# A minibinder against a bacterial Schlafen AlbA-2 domain

A proline just short of the C-terminus marked this site on a bacterial Schlafen AlbA-2 domain-containing protein. Flanked by valine and histidine, it lay in a tail that faced helices 1 and 3 of an 87-residue minibinder.

Target sequence: MEEERAQEIYNRIKEEGLKAIDDYILTRSSEELFLDFKKSADDGKGKTLHPNDRNNLAKAISGFGNSEGGVIIWGIDCSRDSDGADVARAKHPIENVARFVSLLQSAVSACTIPPHSKVENFSIAENGKNSGFVATLITKSTSAPHQCVNDYKYYMRAGSSFTPVPHAV

Starting binder: MSISQQIERLLVQLIFALRRDRDEEAPEYVRQLREALSQLSKEEIREFLKQLEEFLEQAAGNLPPEEAEKESEFLKEIIEAFDRENQ

The two are predicted to dock like this:
Amino acid sequence: MEEERAQEIYNRIKEEGLKAIDDYILTRSSEELFLDFKKSADDGKGKTLHPNDRNNLAKAISGFGNSEGGVIIWGIDCSRDSDGADVARAKHPIENVARFVSLLQSAVSACTIPPHSKVENFSIAENGKNSGFVATLITKSTSAPHQCVNDYKYYMRAGSSFTPVPHAV
Amino acid sequence: MSISQQIERLLVQLIFALRRDRDEEAPEYVRQLREALSQLSKEEIREFLKQLEEFLEQAAGNLPPEEAEKESEFLKEIIEAFDRENQ
Repeated sequence: MEEERAQEIYNRIKEEGLKAIDDYILTRSSEELFLDFKKSADDGKGKTLHPNDRNNLAKAISGFGNSEGGVIIWGIDCSRDSDGADVARAKHPIENVARFVSLLQSAVSACTIPPHSKVENFSIAENGKNSGFVATLITKSTSAPHQCVNDYKYYMRAGSSFTPVPHAV
Repeated sequence: MSISQQIERLLVQLIFALRRDRDEEAPEYVRQLREALSQLSKEEIREFLKQLEEFLEQAAGNLPPEEAEKESEFLKEIIEAFDRENQ
């Protein structure tokens, strides 16, 4: 069963902290079925969760929760390389990780219908700073299927992307 | 609930039944999907089937082969039912 793969990734990040982040960048890790990299749309500078960050969180809760679970790492620029794969290229630290965790936690219950009850957030501060990275664990949901509130679509995880279930217009 | 919303809901239910090993539920979802889709215009059906084909292609790369093949068989039954009507 792959239900625990997301938990294993999350636990490694919690245990290794910045070392795990550095390793993803150094190896130019690709996104995969259980792992997604995001930078914050405003690098977490806002006092509220940026709408694009909220939209990405909602798609992820729907897609990972409806599938086998997964982890988002916030604060990493993931862009397409010459082979067409999205890879971890650079750090884009979130300005205040404690605030960003609080903003994510506050948004979770409003992201999908029904709400997903098993979403965890963990901050990884840079040495001596308030800036850094956030890991979001979204487990496979016993309350699935979850509909994304923003667009009323159901998402599934497909490779390294979130794919909407077909909708007749 | 609109016919479009009914179709989306039935498709989600079918996909979830298959992925959660409730295969015995799938034939009825397929039957209801075909009935609901028959209420759409030919253009609406064509657009929906295009999305369904794209969805199948992505699923094939992400599921264990047996699960991908099973899901493909059920969804292709829907596609093939309406290809005859669009001849």

All structures and binding outcomes here were computed, and none was tested experimentally. At each step a script changed the incumbent, the best design so far.

## Along helix 1

Step 1 made E8V, replacing a helix 1 glutamate that lay against target Y154 and H167. Due to this change, the predicted interaction was greatly reinforced, and the variant became the incumbent. V8 kept both neighbours and added target P145 and V165. The pose shifted, bringing binder M1 and Q5 onto target P145, moving binder V12 toward target M156, and separating binder R20 from the like-charged target K140. A small hydrocarbon side chain probably suited this largely nonpolar patch better than a carboxylate.

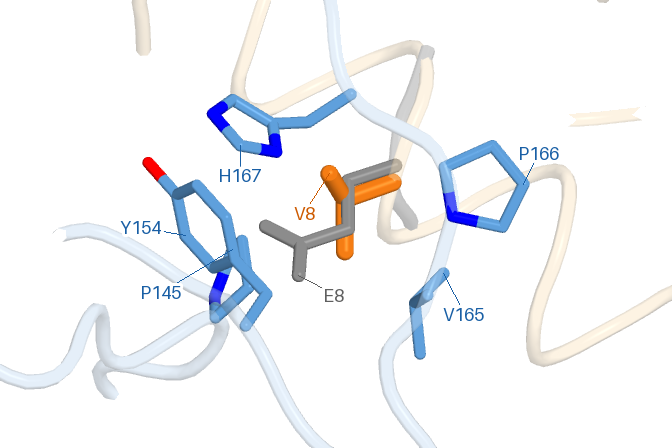
E8V near target P145, Y154, V165 and H167, with the old binder laid onto the new pose (old side chain gray, new orange, target residues blue). In every panel, a dashed line is a polar contact in that particular model; the text counts only contacts that most of the models share.

Step 2 tried R19Q+R20L. Binder R19 only grazed target A158, while R20 formed a salt bridge with target E68. The model indicated improved binding, and both changes were carried forward. Q19 met target L33 and A158 and hydrogen-bonded to the backbone of R157 and G159. L20 lay against target E2, and binder F16 gained target L33, E68 and R157. The amide's backbone bonds may have outweighed the lost salt bridge, though neither change was tested alone.

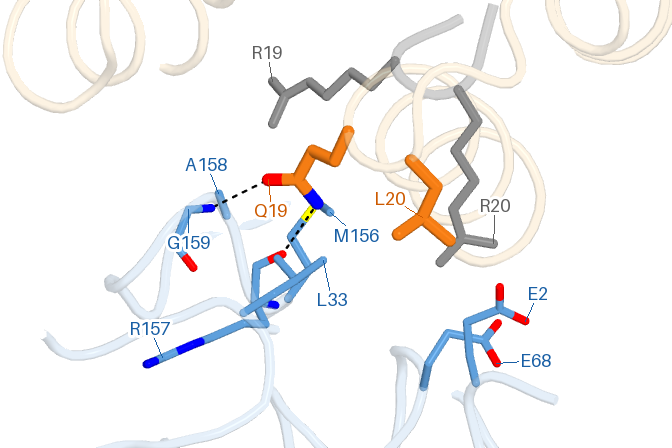
R19Q+R20L among target E2, L33, E68, R157, A158 and G159.

Step 3, I15V, shortened a side chain resting on target M156. The predicted effect on binding was essentially null, and the incumbent stayed. Valine still reached the methionine, so isoleucine's extra carbon apparently contributed little.

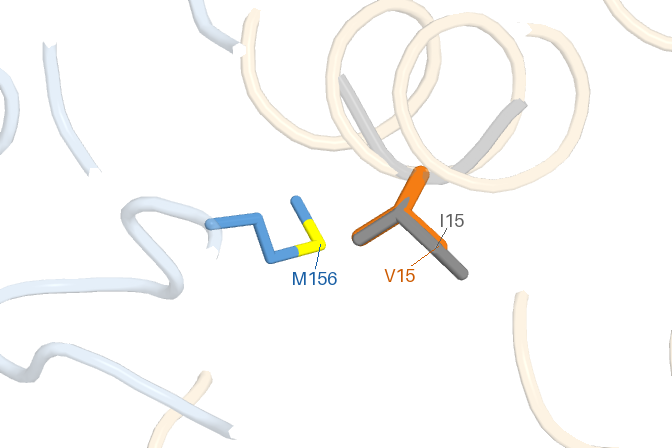
I15V beside target M156.

Step 4 combined M1Q+V8Y+Q19D+E44L. Binder M1 touched target P145, V8 filled the patch beside it, Q19 bonded to the target backbone, and E44 brushed target V169. Owing to these changes, the modelled complex weakened severely, and they were discarded. The variant could not be placed reliably. Tyrosine may have crowded the valine's niche, and aspartate may have been too short for glutamine's bonds, but the causes could not be separated.

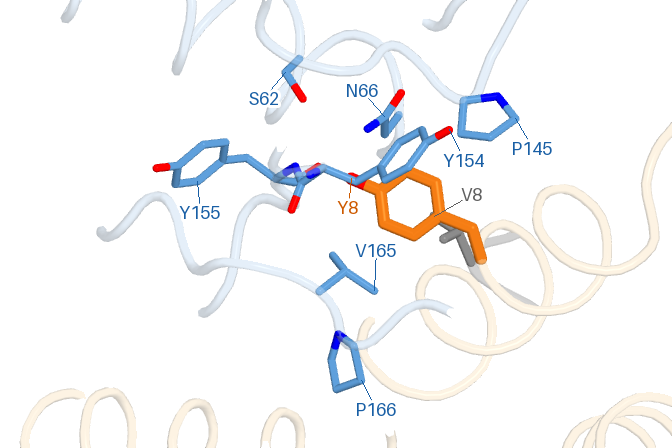
V8Y near target P145, Y154, V165 and P166, with the variant laid onto the earlier design's pose.

## Around the target's tail

Step 5 made L40I+F48Q. Binder L40, in a loop, touched target A168, and F48, on helix 3, covered target P166 and H167. Introducing the pair sharply decreased predicted affinity, and it was dropped. No dependable pose emerged. Aromatic rings stack well on proline, so losing the phenylalanine was a plausible cause, although L40I could have contributed.

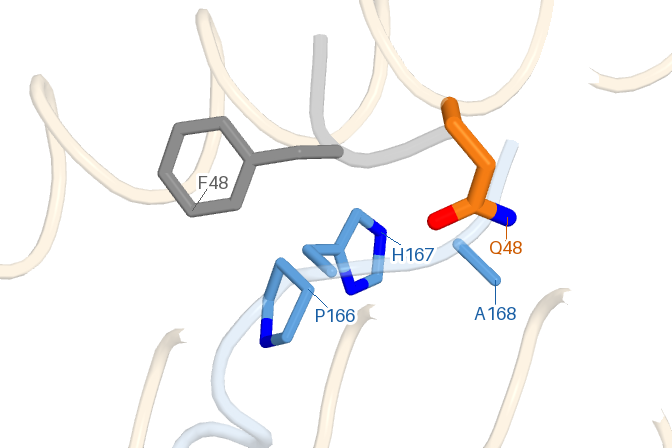
F48Q near target P166, H167 and A168.

Step 6 changed that same ring over target P166 and H167 on its own, with F48H. The predicted interaction was badly undermined, and the incumbent stood. Again the binder's placement was uncertain. Histidine is aromatic but smaller and more polar, which suggested that this position needed a broad hydrophobic face.

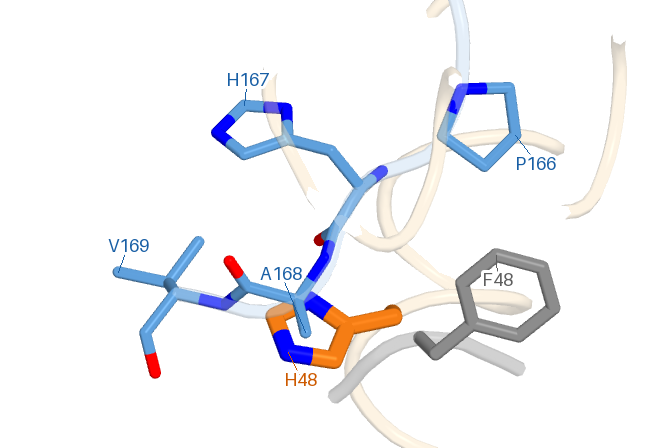
F48H near target P166, H167 and A168, with the variant laid onto the earlier design's pose.

Step 7, S4L, replaced a helix 1 serine that touched target A168 and hydrogen-bonded to its backbone. The model reported impaired binding, so serine stayed. L4 only skimmed target H167, A168 and V169, and nearby contacts rearranged, with binder L40 losing target A168 and binder E47 and F48 gaining it. Leucine had no hydroxyl to make the bond, and its bulk probably displaced the tail.

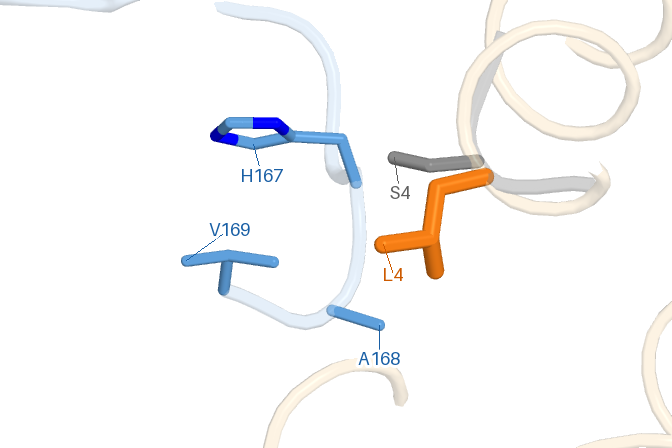
S4L beside target H167, A168 and V169.

Step 8 tried F16T+Q51E. Binder F16 spread across target L33, S67, E68, M156 and R157, while Q51 touched target P166 and bonded to the backbone of H167. The computed effect was about neutral, and the incumbent was retained. T16 reached only target E68, and binder S4 lost its side-on contact with target A168, but E51 preserved glutamine's interactions. The phenylalanine's wide footprint seemed to be worth less than it looked.

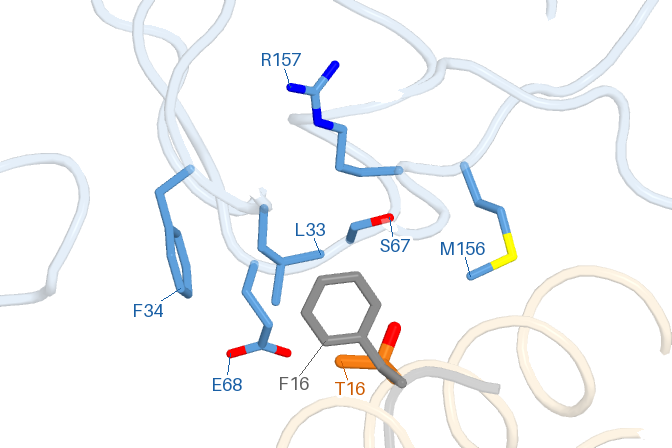
F16T among target L33, S67, E68, M156 and R157.

## The loop after target R157 and the wider rim

Step 9 made R9L+Q19N. Binder R9 lay on target P145, and Q19 bonded to the backbone of target R157 and G159. The modelled complex weakened greatly, and neither change was kept. L9 touched target A144 and P145, and binder N62 gained a bond to target T163, but N19 held no lasting contact. An amide one carbon shorter probably could not reach the backbone, though R9L might have shared the blame.

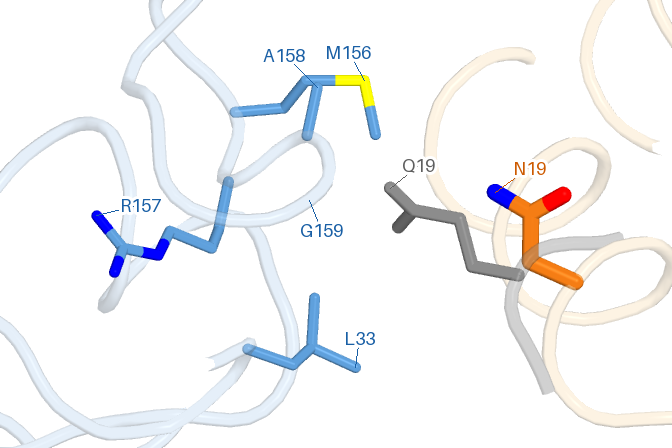
Q19N near target L33, R157, A158 and G159.

Step 10, E44N+L63T, altered the fringe, where binder E44 brushed target V169 and L63 brushed target A158 and G159. Predicted affinity fell steeply, and the pair was rejected. Both replacements made the same faint contacts, yet binder Q19 lost target L33 and its backbone bonds. That loss could account for the result, although how the changes caused it was unclear.

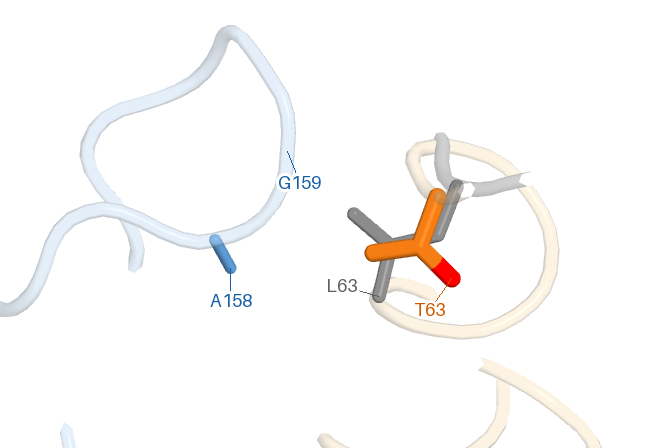
L63T near target A158 and G159, with the old binder laid onto the new pose.

Step 11 tried L20F+R22M. Binder L20 rested against target E2, with which R22 formed a salt bridge. The predicted interaction was strongly undermined, leaving the incumbent in place. F20 just reached target L33, M22 had no stable partner, and binder F16 lost target L33, S67 and R157. Binder N62 again bonded to target T163. Losing the charge pair, crowding from the new ring, or both may have been responsible.

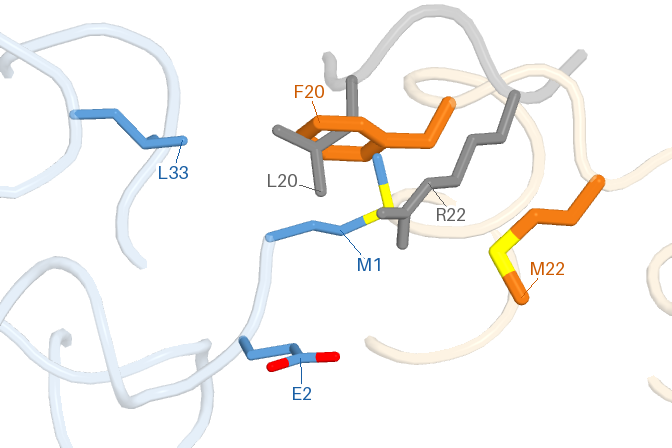
L20F+R22M near target M1, E2 and L33.

Step 12 made Q51D+E85L. Binder Q51 held target P166 and the H167 backbone, whereas E85, on helix 4, had no regular target contact. The model showed heavily impaired binding, and the variant was set aside. D51 still touched the proline but lost the hydrogen bond, and binder L52 lost the proline. Aspartate was probably too short, though L85, still off the interface, could have acted indirectly.

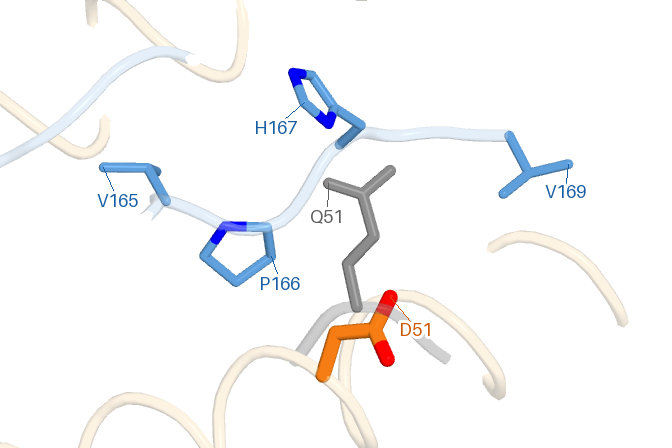
Q51D beside target V165, P166 and H167.

Step 13, L52I+L63I, exchanged leucines for their isomer, one touching target P166 and the other skimming target A158 and G159. The predicted effect was strongly unfavorable, so both leucines stayed. The contacts were unchanged and did not explain this. Branching close to the backbone may have disturbed the binder's own packing.

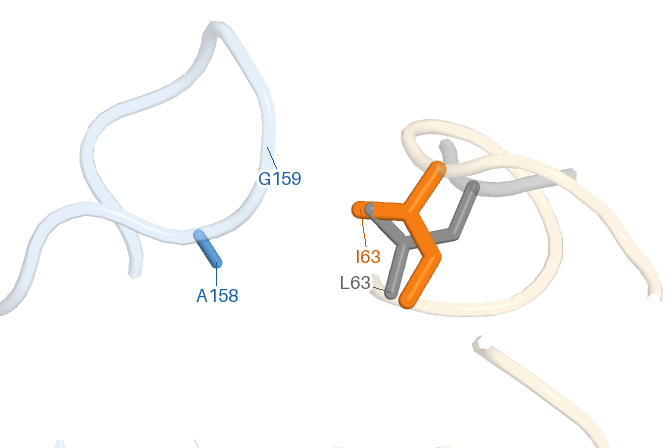
L63I near target A158 and G159.

## Helix 3 and the neighbouring surface

Step 14 combined F16T+F48Y+N62Q+R84E. Binder F16 covered the surface around target E68 and R157, F48 lay over target P166 and H167, and neither N62 nor R84 engaged the target consistently. The modelled complex strengthened, and this variant became the incumbent. Y48 kept the ring contacts, and Q62 hydrogen-bonded to target T163. T16 touched only target E68, E84 made no steady contact, and binder L52 lost target P166. The longer amide's bond may have helped, but no single change could be credited.

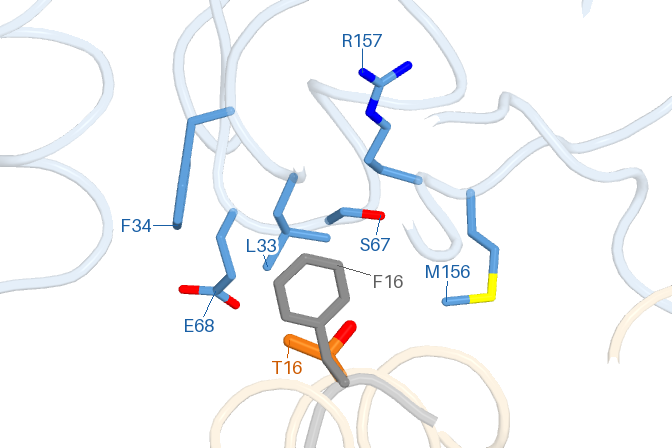
F16T among target L33, S67, E68, M156 and R157.

Step 15, Q62Y, replaced the glutamine bonded to target T163. Predicted affinity was about unchanged, and glutamine stayed. Y62 lay against target A158, G159 and S161, and binder R22 gained a salt bridge with target E68. Meanwhile binder Q51 lost its backbone bond and Q58 lost target T163. The gains and losses apparently balanced.

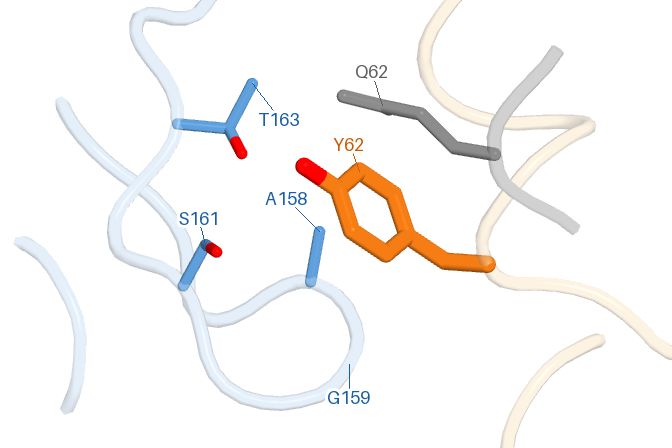
Q62Y near target A158, G159, S161 and T163, with the old binder laid onto the new pose.

Step 16 tried Q51E+E77M. Binder Q51 still held target P166 and the H167 backbone, and E77 had no steady target partner. The predicted interaction was undermined, and the pair was dropped. M77 stayed off the interface, E51 now only grazed the tail, and binder Q62 traded its bond to target T163 for contact with A158. Since glutamate had kept its backbone bond in step 8, the cost probably depended on the surrounding sequence or on E77M.

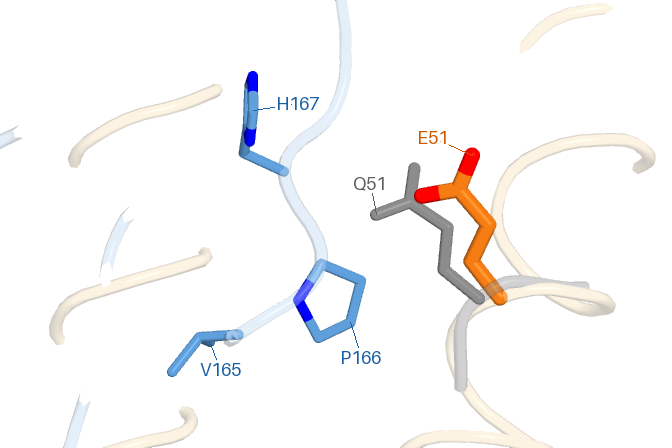
Q51E beside target V165, P166 and H167.

Step 17 made L20I+R22N+Y48Q+Q51M. Binder L20 made glancing contacts around target E2 and F34, R22 paired with target E2, and Y48 and Q51 held target P166 and H167. The model gave much poorer binding, and the incumbent remained. I20 met target E2 and F34, and N22 bonded to E2, but Q48 lost steady contact and M51 kept only the proline. The pose shifted, and binder S4 released target A168. A loosened hold on the tail was the likeliest explanation.

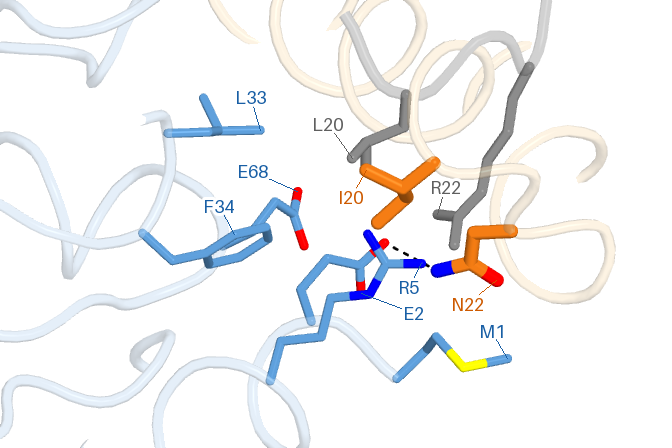
L20I+R22N near target E2, L33, F34 and E68.

Step 18, I15W, enlarged the side chain on target M156. The computed effect was unfavorable, and isoleucine stayed. W15 added target A158 and binder R22 paired with target E68, but binder Q62 lost its bond to target T163. A position that accepted valine may have had too little room for an indole.

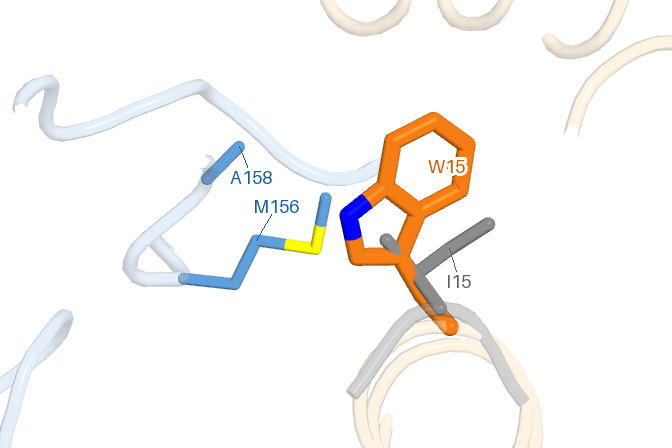
I15W beside target M156 and A158.

## What the target wanted

The best design came from step 14 and carried E8V+F16T+R19Q+R20L+F48Y+N62Q+R84E. It had a confidently modelled interface and was predicted to bind far better than the start.

Final binder: MSISQQIVRLLVQLITALQLDRDEEAPEYVRQLREALSQLSKEEIREYLKQLEEFLEQAAGQLPPEEAEKESEFLKEIIEAFDEENQ

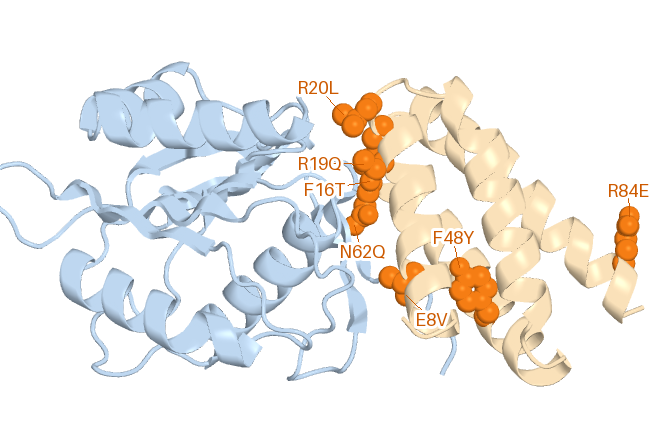
The whole final complex, with the target pale blue, the binder pale orange, and side chains that differ from the start as orange spheres.

The predictions favored compact hydrophobic side chains on helix 1: valine at binder position 8 against target P145 and Y154, and isoleucine or valine at 15 against target M156. Along the target's tail, they favored phenylalanine or tyrosine at binder 48 over target P166, serine at 4 bonding to the A168 backbone, and glutamine at 51 bonding to the H167 backbone.

Judging from combined changes, they also favored glutamine at binder 19 for the backbone of target R157 and G159, and arginine at 22 opposite target E2. Binder position 16 accepted phenylalanine or threonine, and 62 accepted glutamine or tyrosine. The clearest things to avoid were glutamate at 8, leucine at 4, tryptophan at 15 and histidine at 48. Shortening 19 or 51, or replacing the leucines at 52 and 63, also accompanied much weaker predicted binding, though always alongside another change.